Nanobody variants against a bacterial CHY-type domain protein

The target was a bacterial CHY-type domain-containing protein, possibly a single domain of it: MERPVVRGAVVDDETRCAHYHGPSDIIAIKFRCCGEFYPCFRCHQDAADHPIERWPIADQEQPAVLCGACGHVLTVRGYLDSSGCPSCSAQFNERCALHHHLYFEPASV

The starting binder was a nanobody: EVQLVESGGGLVQPGRSLTLSCAASGFSSGIFDAGWYRQAPGKQRELVAAILGDLTSYADSVKGRFTISRDNAKNSIYLQMNSLRPEDTALYYCAASFYEDRNKLYWGQGTQVTVSS

The predicted pose of the binder on its target:
């Protein structure tokens, strides 16, 4: 399967961007509001003319997180439940958890 | 060395307010991304609030009651907690990354908030 196109200020083939480009900054998010993949919310803000819309709890099985290391697309639930890619074992940056509520409705309190 | 030190926790009655503070030191750049997490006994740690440049975000359970803010001059992050409920009882952790090391998330030791009548 061919990789999804990733928009934004992408700086390498593993979807690092101008805003977040450390070794583990290797994901891109499919934004519910537009259906487009961006490496981060800042890339979306810079390019889009609309606000971010979060994936609701009901949509946790939607394939919305791209692993830039191998091209595997995780569901929302699969991403939130893991610290790395289930396909290639690449580690995701734990700092990205700070962004989760911008992209996804949280499951609980 | 980088340190995040939380303060402001305590025992309060339901319906009351607390302000948590997190002072950052030991870095040469400003705070980049920051947030507050909490962990209740027997539960997993959860994100409560984040401040990401001009954007803020909140767990649905605290939206409207809690407000995250920061004071860049003091290198500090705050969590204003209003209308506290017993289910807000938890150890609250500050977490932040800095412009010079955006890859790494630093953690405080936590401050206890207990809401009980």
């Amino acid at each position: 399967m061919e990789r999804p196109v990733v928009r934004g200020a992408v700086v390498d083939d593993e979807t690092r961007c101008a805003h977040y480009h450390g070794p583990s900054d290797i994901i891109a998010i499919k934004f519910r509001c537009c259906g487009e993949f961006y490496p981060c919310f800042r890339c979306h803000q810079d390019a889009a003319d609309h606000p971010i819309e979060r994936w609701p709890i009901a949509d946790q099985e939607q394939p919305a997180v791209l692993c830039g290391a191998c091209g595997h697309v995780l569901t929302v639930r699969g991403y939130l439940d893991s610290s790395g890619c289930p396909s290639c074992s690449a580690q995701f940056n734990e700092r990205c958890a700070l962004h989760h509520h911008l992209y996804f409705e949280p499951a609980s309190v | 060395e980088v340190q995040l030190v939380e303060s402001g926790g305590g025992l309060v009655q339901p319906g009351r307010s607390l302000t948590l503070s997190c002072a950052a030191s030991g870095f040469s750049s400003g705070i980049f991304d920051a947030g507050w997490y909490r962990q209740a006994p027997g539960k997993q740690r959860e994100l409560v609030a984040a401040i990401l440049g001009d954007l803020t975000s909140y767990a649905d359970s605290v939206k409207g009651r809690f407000t995250i803010s920061r004071d860049n001059a003091k290198n500090s992050i705050y969590l204003q907690m209003n209308s506290l409920r017993p289910e807000d009882t938890a150890l609250y952790y500050c977490a932040a990354s800095f412009y010079e090391d955006r890859n790494k998330l630093y953690w405080g030791q936590g401050t206890q908030v207990t809401v009980s009548s």

Residues are numbered sequentially along each chain, not by an antibody scheme. All structures and binding effects here were computed, and none was measured.

The site centred on a helical stretch of the target bearing Glu94, Arg95, Leu98, His99, His101 and Leu102, together with Phe41 and Arg42 from another helix and a loop from Tyr20 to Asp25. The binder's CDR1 faced Tyr20 and the two arginines, CDR2 covered the hydrophobic patch of Phe41, Leu98 and Leu102, and CDR3 met the loop and Asn93 to Arg95.

The first step, Asp33→Glu in the binder's CDR1, was predicted to improve binding and was kept. Both acids hydrogen-bonded to the target's Tyr20 and His99 and paired with Arg42. Glutamate gave up a salt bridge to Arg95 but added packing against His99, so its extra methylene may have fitted this polar site more snugly.

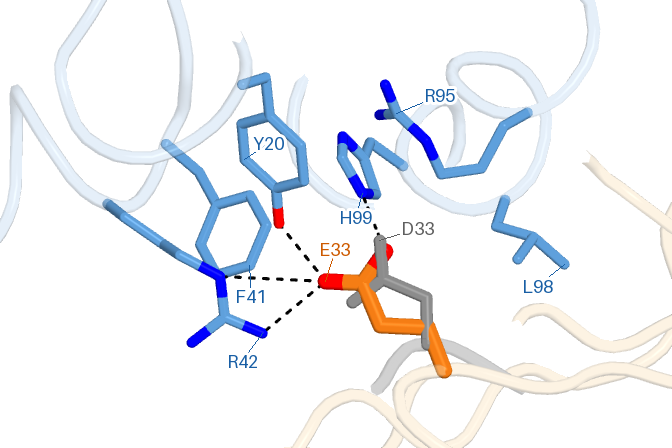
Asp33→Glu near Tyr20, Arg42, Arg95 and His99, with the old side chain gray, the new one orange and target residues blue. Dashes in these pictures mark polar contacts in a single prediction; some don't hold up in repeat predictions, and the text doesn't count them.

Leu52→Val in CDR2 left predicted binding about the same, so leucine stayed. The shorter valine still touched the target's Phe41 and His99, and losing Leu102 apparently cost little.

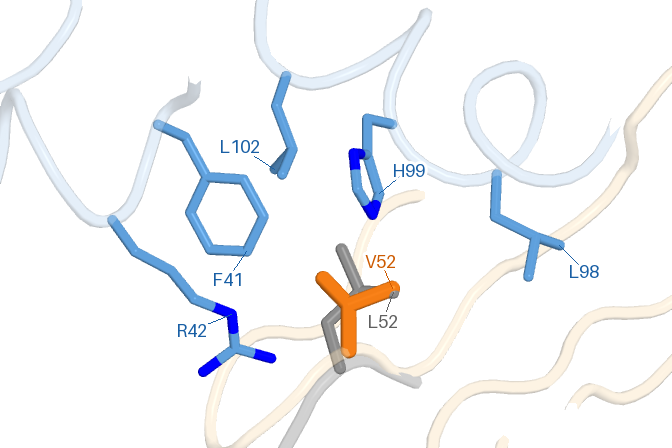
Leu52→Val beside target Phe41, His99 and Leu102.

Nearby in CDR2, Leu55→Val was predicted to improve binding and joined the best design so far. Leucine had touched only the target's Phe41, whereas valine also met Leu102. Elsewhere, binder Glu33 regained the salt bridge to Arg95, while binder Leu52 and Asn103 lost contacts. The benefit may therefore have come from a resettling of the interface.

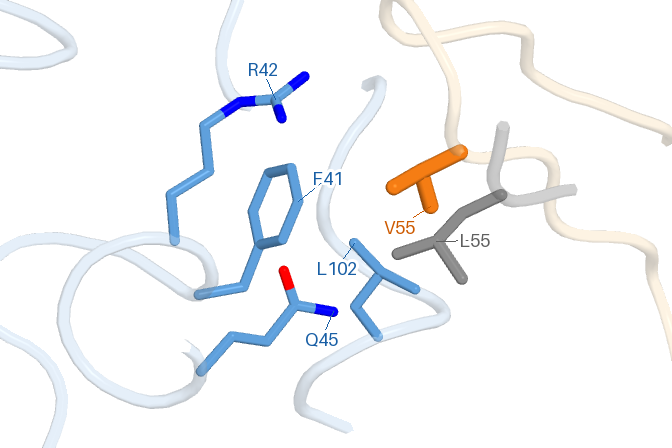
Leu55→Val beside target Phe41 and Leu102.

Lys104→Asn in CDR3 made no appreciable difference to predicted binding and was dropped. Lysine had only grazed the target's Glu94, and asparagine found no lasting partner.

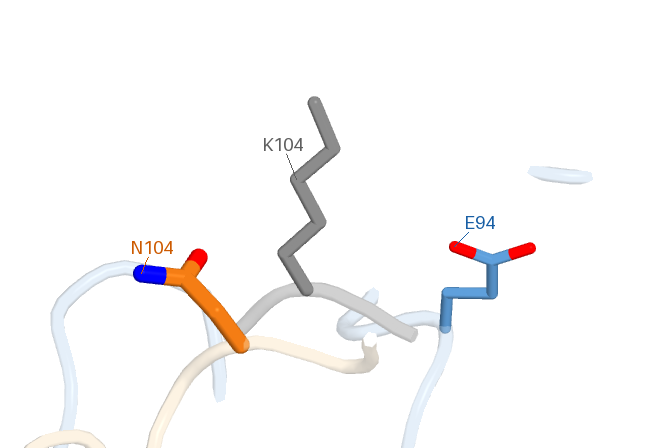
Lys104→Asn near target Glu94.

The next step paired Arg102→Gln with Asn103→Met in CDR3, and with binding predicted to improve, both were carried forward. Gln102 kept the backbone hydrogen bond to the target's Arg95 and added one to Asn93. Where Asn103 had hydrogen-bonded to Asn93, methionine lay along that residue and the target loop from Gly22 to Asp25, and its backbone bonded to that of Glu94. Neither substitution could be credited alone.

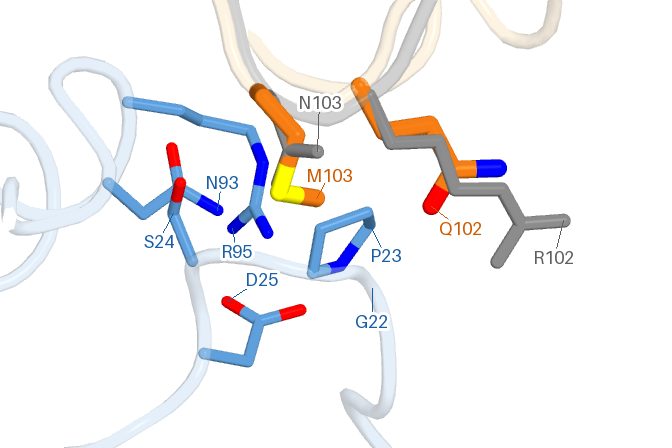
Arg102→Gln and Asn103→Met by target Gly22 to Asp25, Asn93 and Arg95.

With Met103→Asp, predicted binding held level, and methionine remained. Aspartate covered less of the target loop but hydrogen-bonded to Ser24 and Asn93. Those bonds may have offset both the lost packing and the nearby negative charge of the target's Asp25.

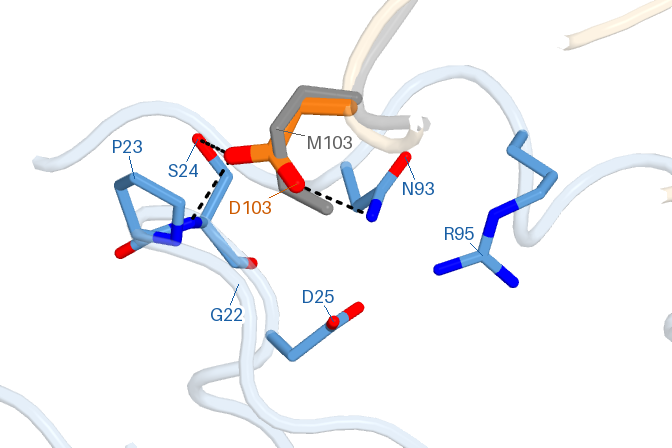
Met103→Asp near target Ser24, Asp25 and Asn93.

Met103→Asn, which restored the starting residue, also left predicted binding essentially unchanged and was not kept. Asparagine rested on the target's Gly22 and Pro23 and hydrogen-bonded to Asn93. Methionine thus seemed dispensable, which suggested that binder Gln102 had supplied much of the pair's gain.

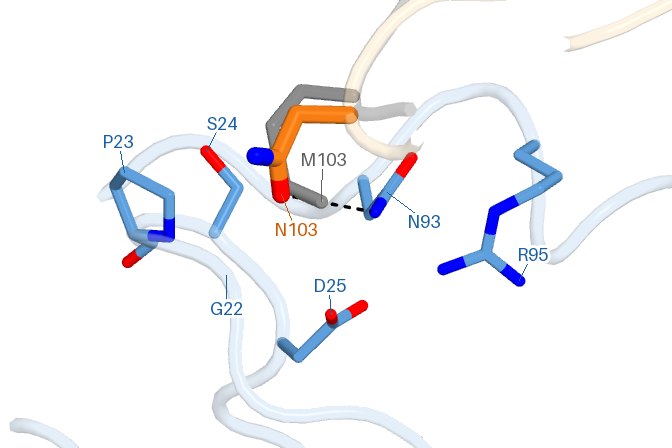
Met103→Asn near target Gly22, Pro23 and Asn93.

Back in CDR1, Glu33→Asp was predicted to impair binding severely, and glutamate stayed. Aspartate held the salt bridge to the target's Arg95 and the hydrogen bond to His99, but lost Tyr20 altogether and no longer packed against His99. Backbone bonds from CDR3 to Asn93 and Glu94 went too. The shorter acid probably could not reach all its partners in this arrangement.

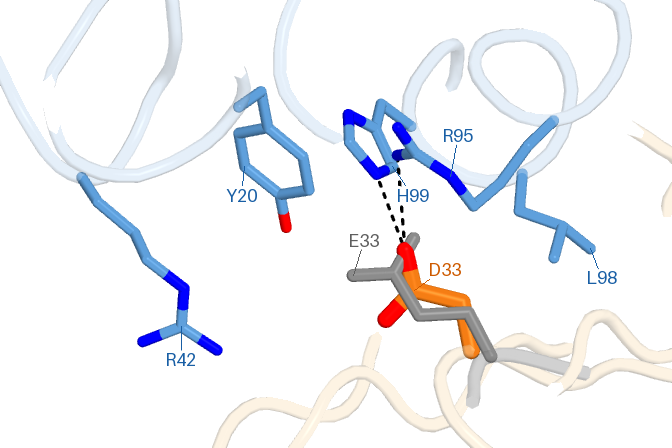
Glu33→Asp among target Tyr20, Arg95 and His99.

Leu105→Tyr in CDR3 was predicted to impair binding greatly and was rejected. Leucine had nestled against the target's Glu94, Arg95 and Leu98, with a backbone hydrogen bond to Glu94. The variant could not be placed reliably on the target, so crowding by the larger ring was only a plausible guess.

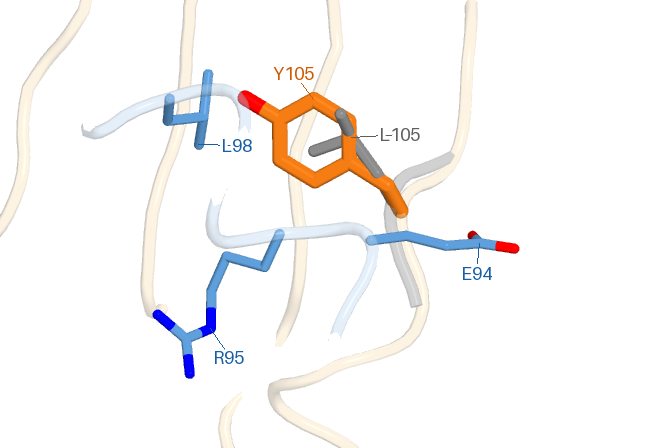
Leu105→Tyr, laid onto the earlier design's pose, with target Glu94, Arg95 and Leu98.

Phe32→Asp in CDR1 was neutral for predicted binding, and phenylalanine was retained. The ring's packing against the target's Tyr20 and Arg95 gave way to a salt bridge with Arg95, apparently an even trade. Arginine can accommodate either, since it offers a flat face as well as a charge.

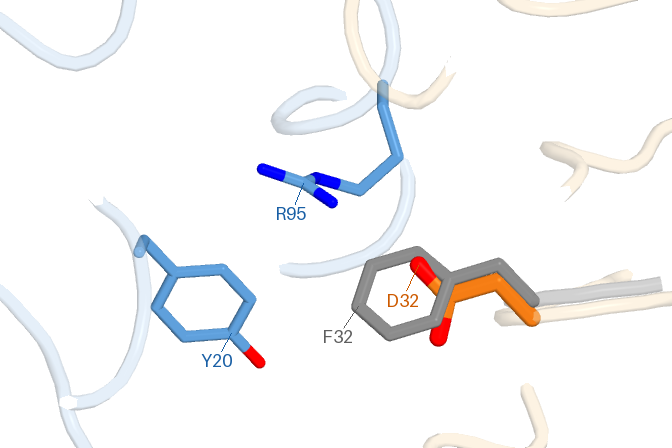
Phe32→Asp beside target Tyr20 and Arg95.

In CDR2, Ala50→Ile was predicted to improve binding and became part of the best design so far. Alanine had reached only the target's Leu98, while isoleucine spanned Leu98 and Leu102, probably covering the hydrophobic patch more fully. Binder Ser57 and the backbone of Tyr58 also gained hydrogen bonds to the target's His101, and binder Glu33 paired with Arg42 again.

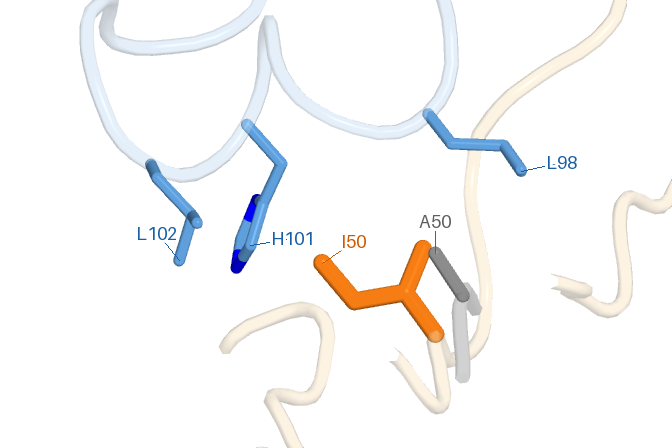
Ala50→Ile facing target Leu98, His101 and Leu102.

Leu52→Val, tried again on this background, was predicted to impair binding, so leucine stayed. Valine kept the target's Phe41 and a backbone hydrogen bond to Arg42 but lost Leu98 and His99. In the earlier, neutral attempt it had still reached His99, so the cost of shortening this side chain seemed to depend on its surroundings.

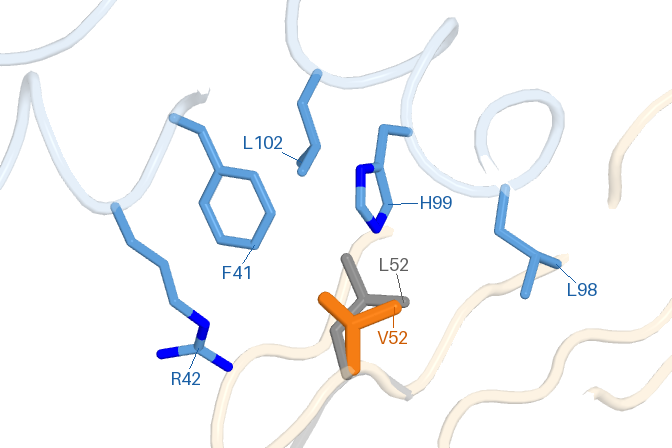
Leu52→Val among target Phe41, Arg42, Leu98 and His99.

Together, Leu52→Pro and Ser57→Thr in CDR2 were predicted to impair binding sharply, and neither was kept. Of leucine's target partners, proline retained only Phe41. Threonine leaned on Phe41 and Leu102 in place of serine's hydrogen bond to His101. Proline's short reach and constrained backbone made it a reasonable suspect, but the two effects were not separated.

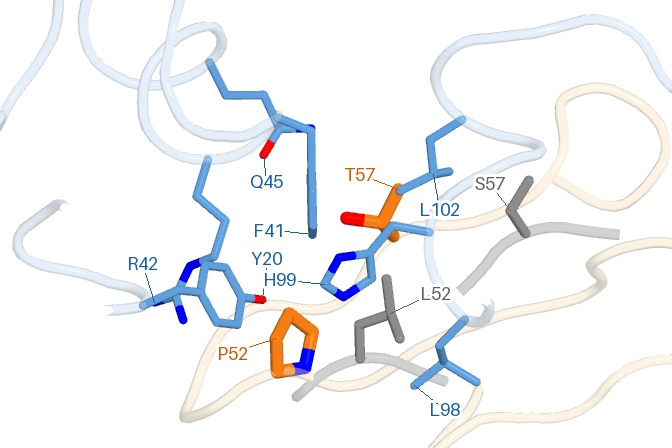
Leu52→Pro and Ser57→Thr near target Phe41, Arg42, His99 and Leu102.

After Phe32→Glu in CDR1, predicted binding was much as before, and the best design so far stood. Like aspartate, glutamate exchanged packing on the target's Tyr20 and Arg95 for a salt bridge to Arg95. Binder Glu33 lost its own hold on that arginine, so the neighbouring acids may have competed.

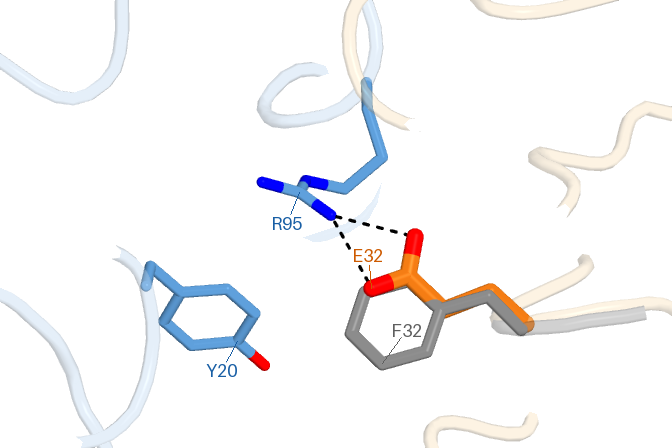
Phe32→Glu beside target Tyr20 and Arg95.

Val55→Thr in CDR2 came with Met103→Asn in CDR3, a combination predicted to impair binding heavily and therefore discarded. Threonine still touched the target's Phe41. Asparagine left the target loop but hydrogen-bonded to Asn93 and, backbone to backbone, to Glu94 and Arg95. Because asparagine had been tolerated earlier, a hydroxyl on the hydrophobic patch was a possible cause. The background had changed, however, and the contacts did not clearly explain so large an effect.

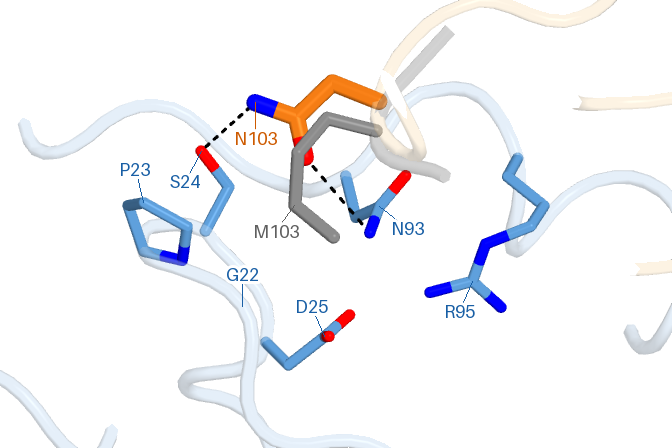
Met103→Asn by target Gly22 to Asp25, Asn93 and Arg95.

With Gly35→Tyr in CDR1 and Leu52→Ile in CDR2, predicted binding was greatly impaired, and both were set aside. Glycine had just brushed the target's Leu98, and leucine had sat against Phe41, Leu98 and His99. No dependable bound arrangement emerged for the variant. Tyrosine may have lacked room, but the differently branched isoleucine could also have contributed.

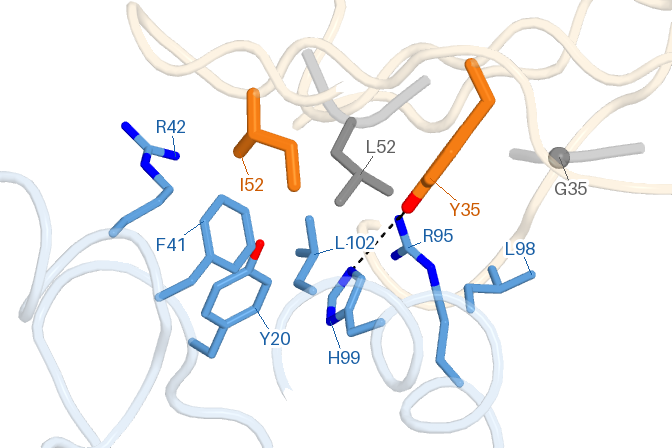
Gly35→Tyr and Leu52→Ile with target Phe41, Arg95, Leu98 and His99.

The best design of the series carried Asp33→Glu, Ala50→Ile, Leu55→Val, Arg102→Gln and Asn103→Met. Its interface was modelled with confidence, and it was predicted to bind far better than the start. Its sequence was: EVQLVESGGGLVQPGRSLTLSCAASGFSSGIFEAGWYRQAPGKQRELVAIILGDVTSYADSVKGRFTISRDNAKNSIYLQMNSLRPEDTALYYCAASFYEDQMKLYWGQGTQVTVSS

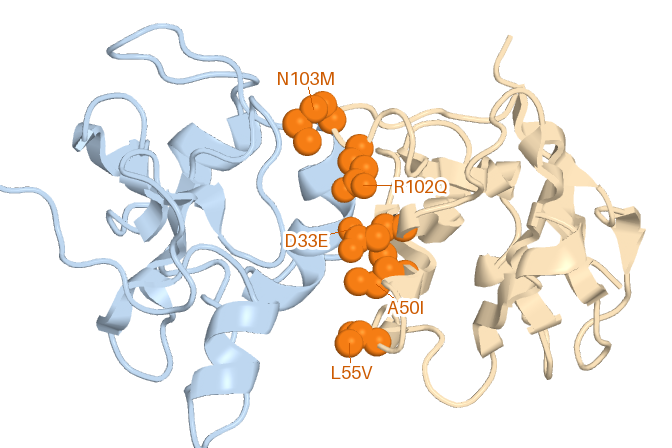
The final complex, with the target pale blue, the binder pale orange and side chains that differ from the start as orange spheres.

Against this target, the predictions favored glutamate over aspartate at binder position 33, where it engaged the target's Tyr20, Arg42, Arg95 and His99 at once. Over the patch of Phe41, Leu98 and Leu102 they favored aliphatic binder side chains of particular sizes: isoleucine at 50, leucine at 52 and valine at 55. CDR3 held the target's Asn93 to Arg95 through backbone hydrogen bonds, with glutamine apparently preferred at 102 and leucine at 105. Binder position 32 accepted a ring or an acid, 104 mattered little, and 103 tolerated methionine, aspartate or asparagine when changed alone. The predictions argued against shortening 33 or 52 in the finished interface and against tyrosine at 105. They also disfavored Pro52 with Thr57, Thr55 with Asn103, and Tyr35 with Ile52, although those penalties could be assigned only to the pairs.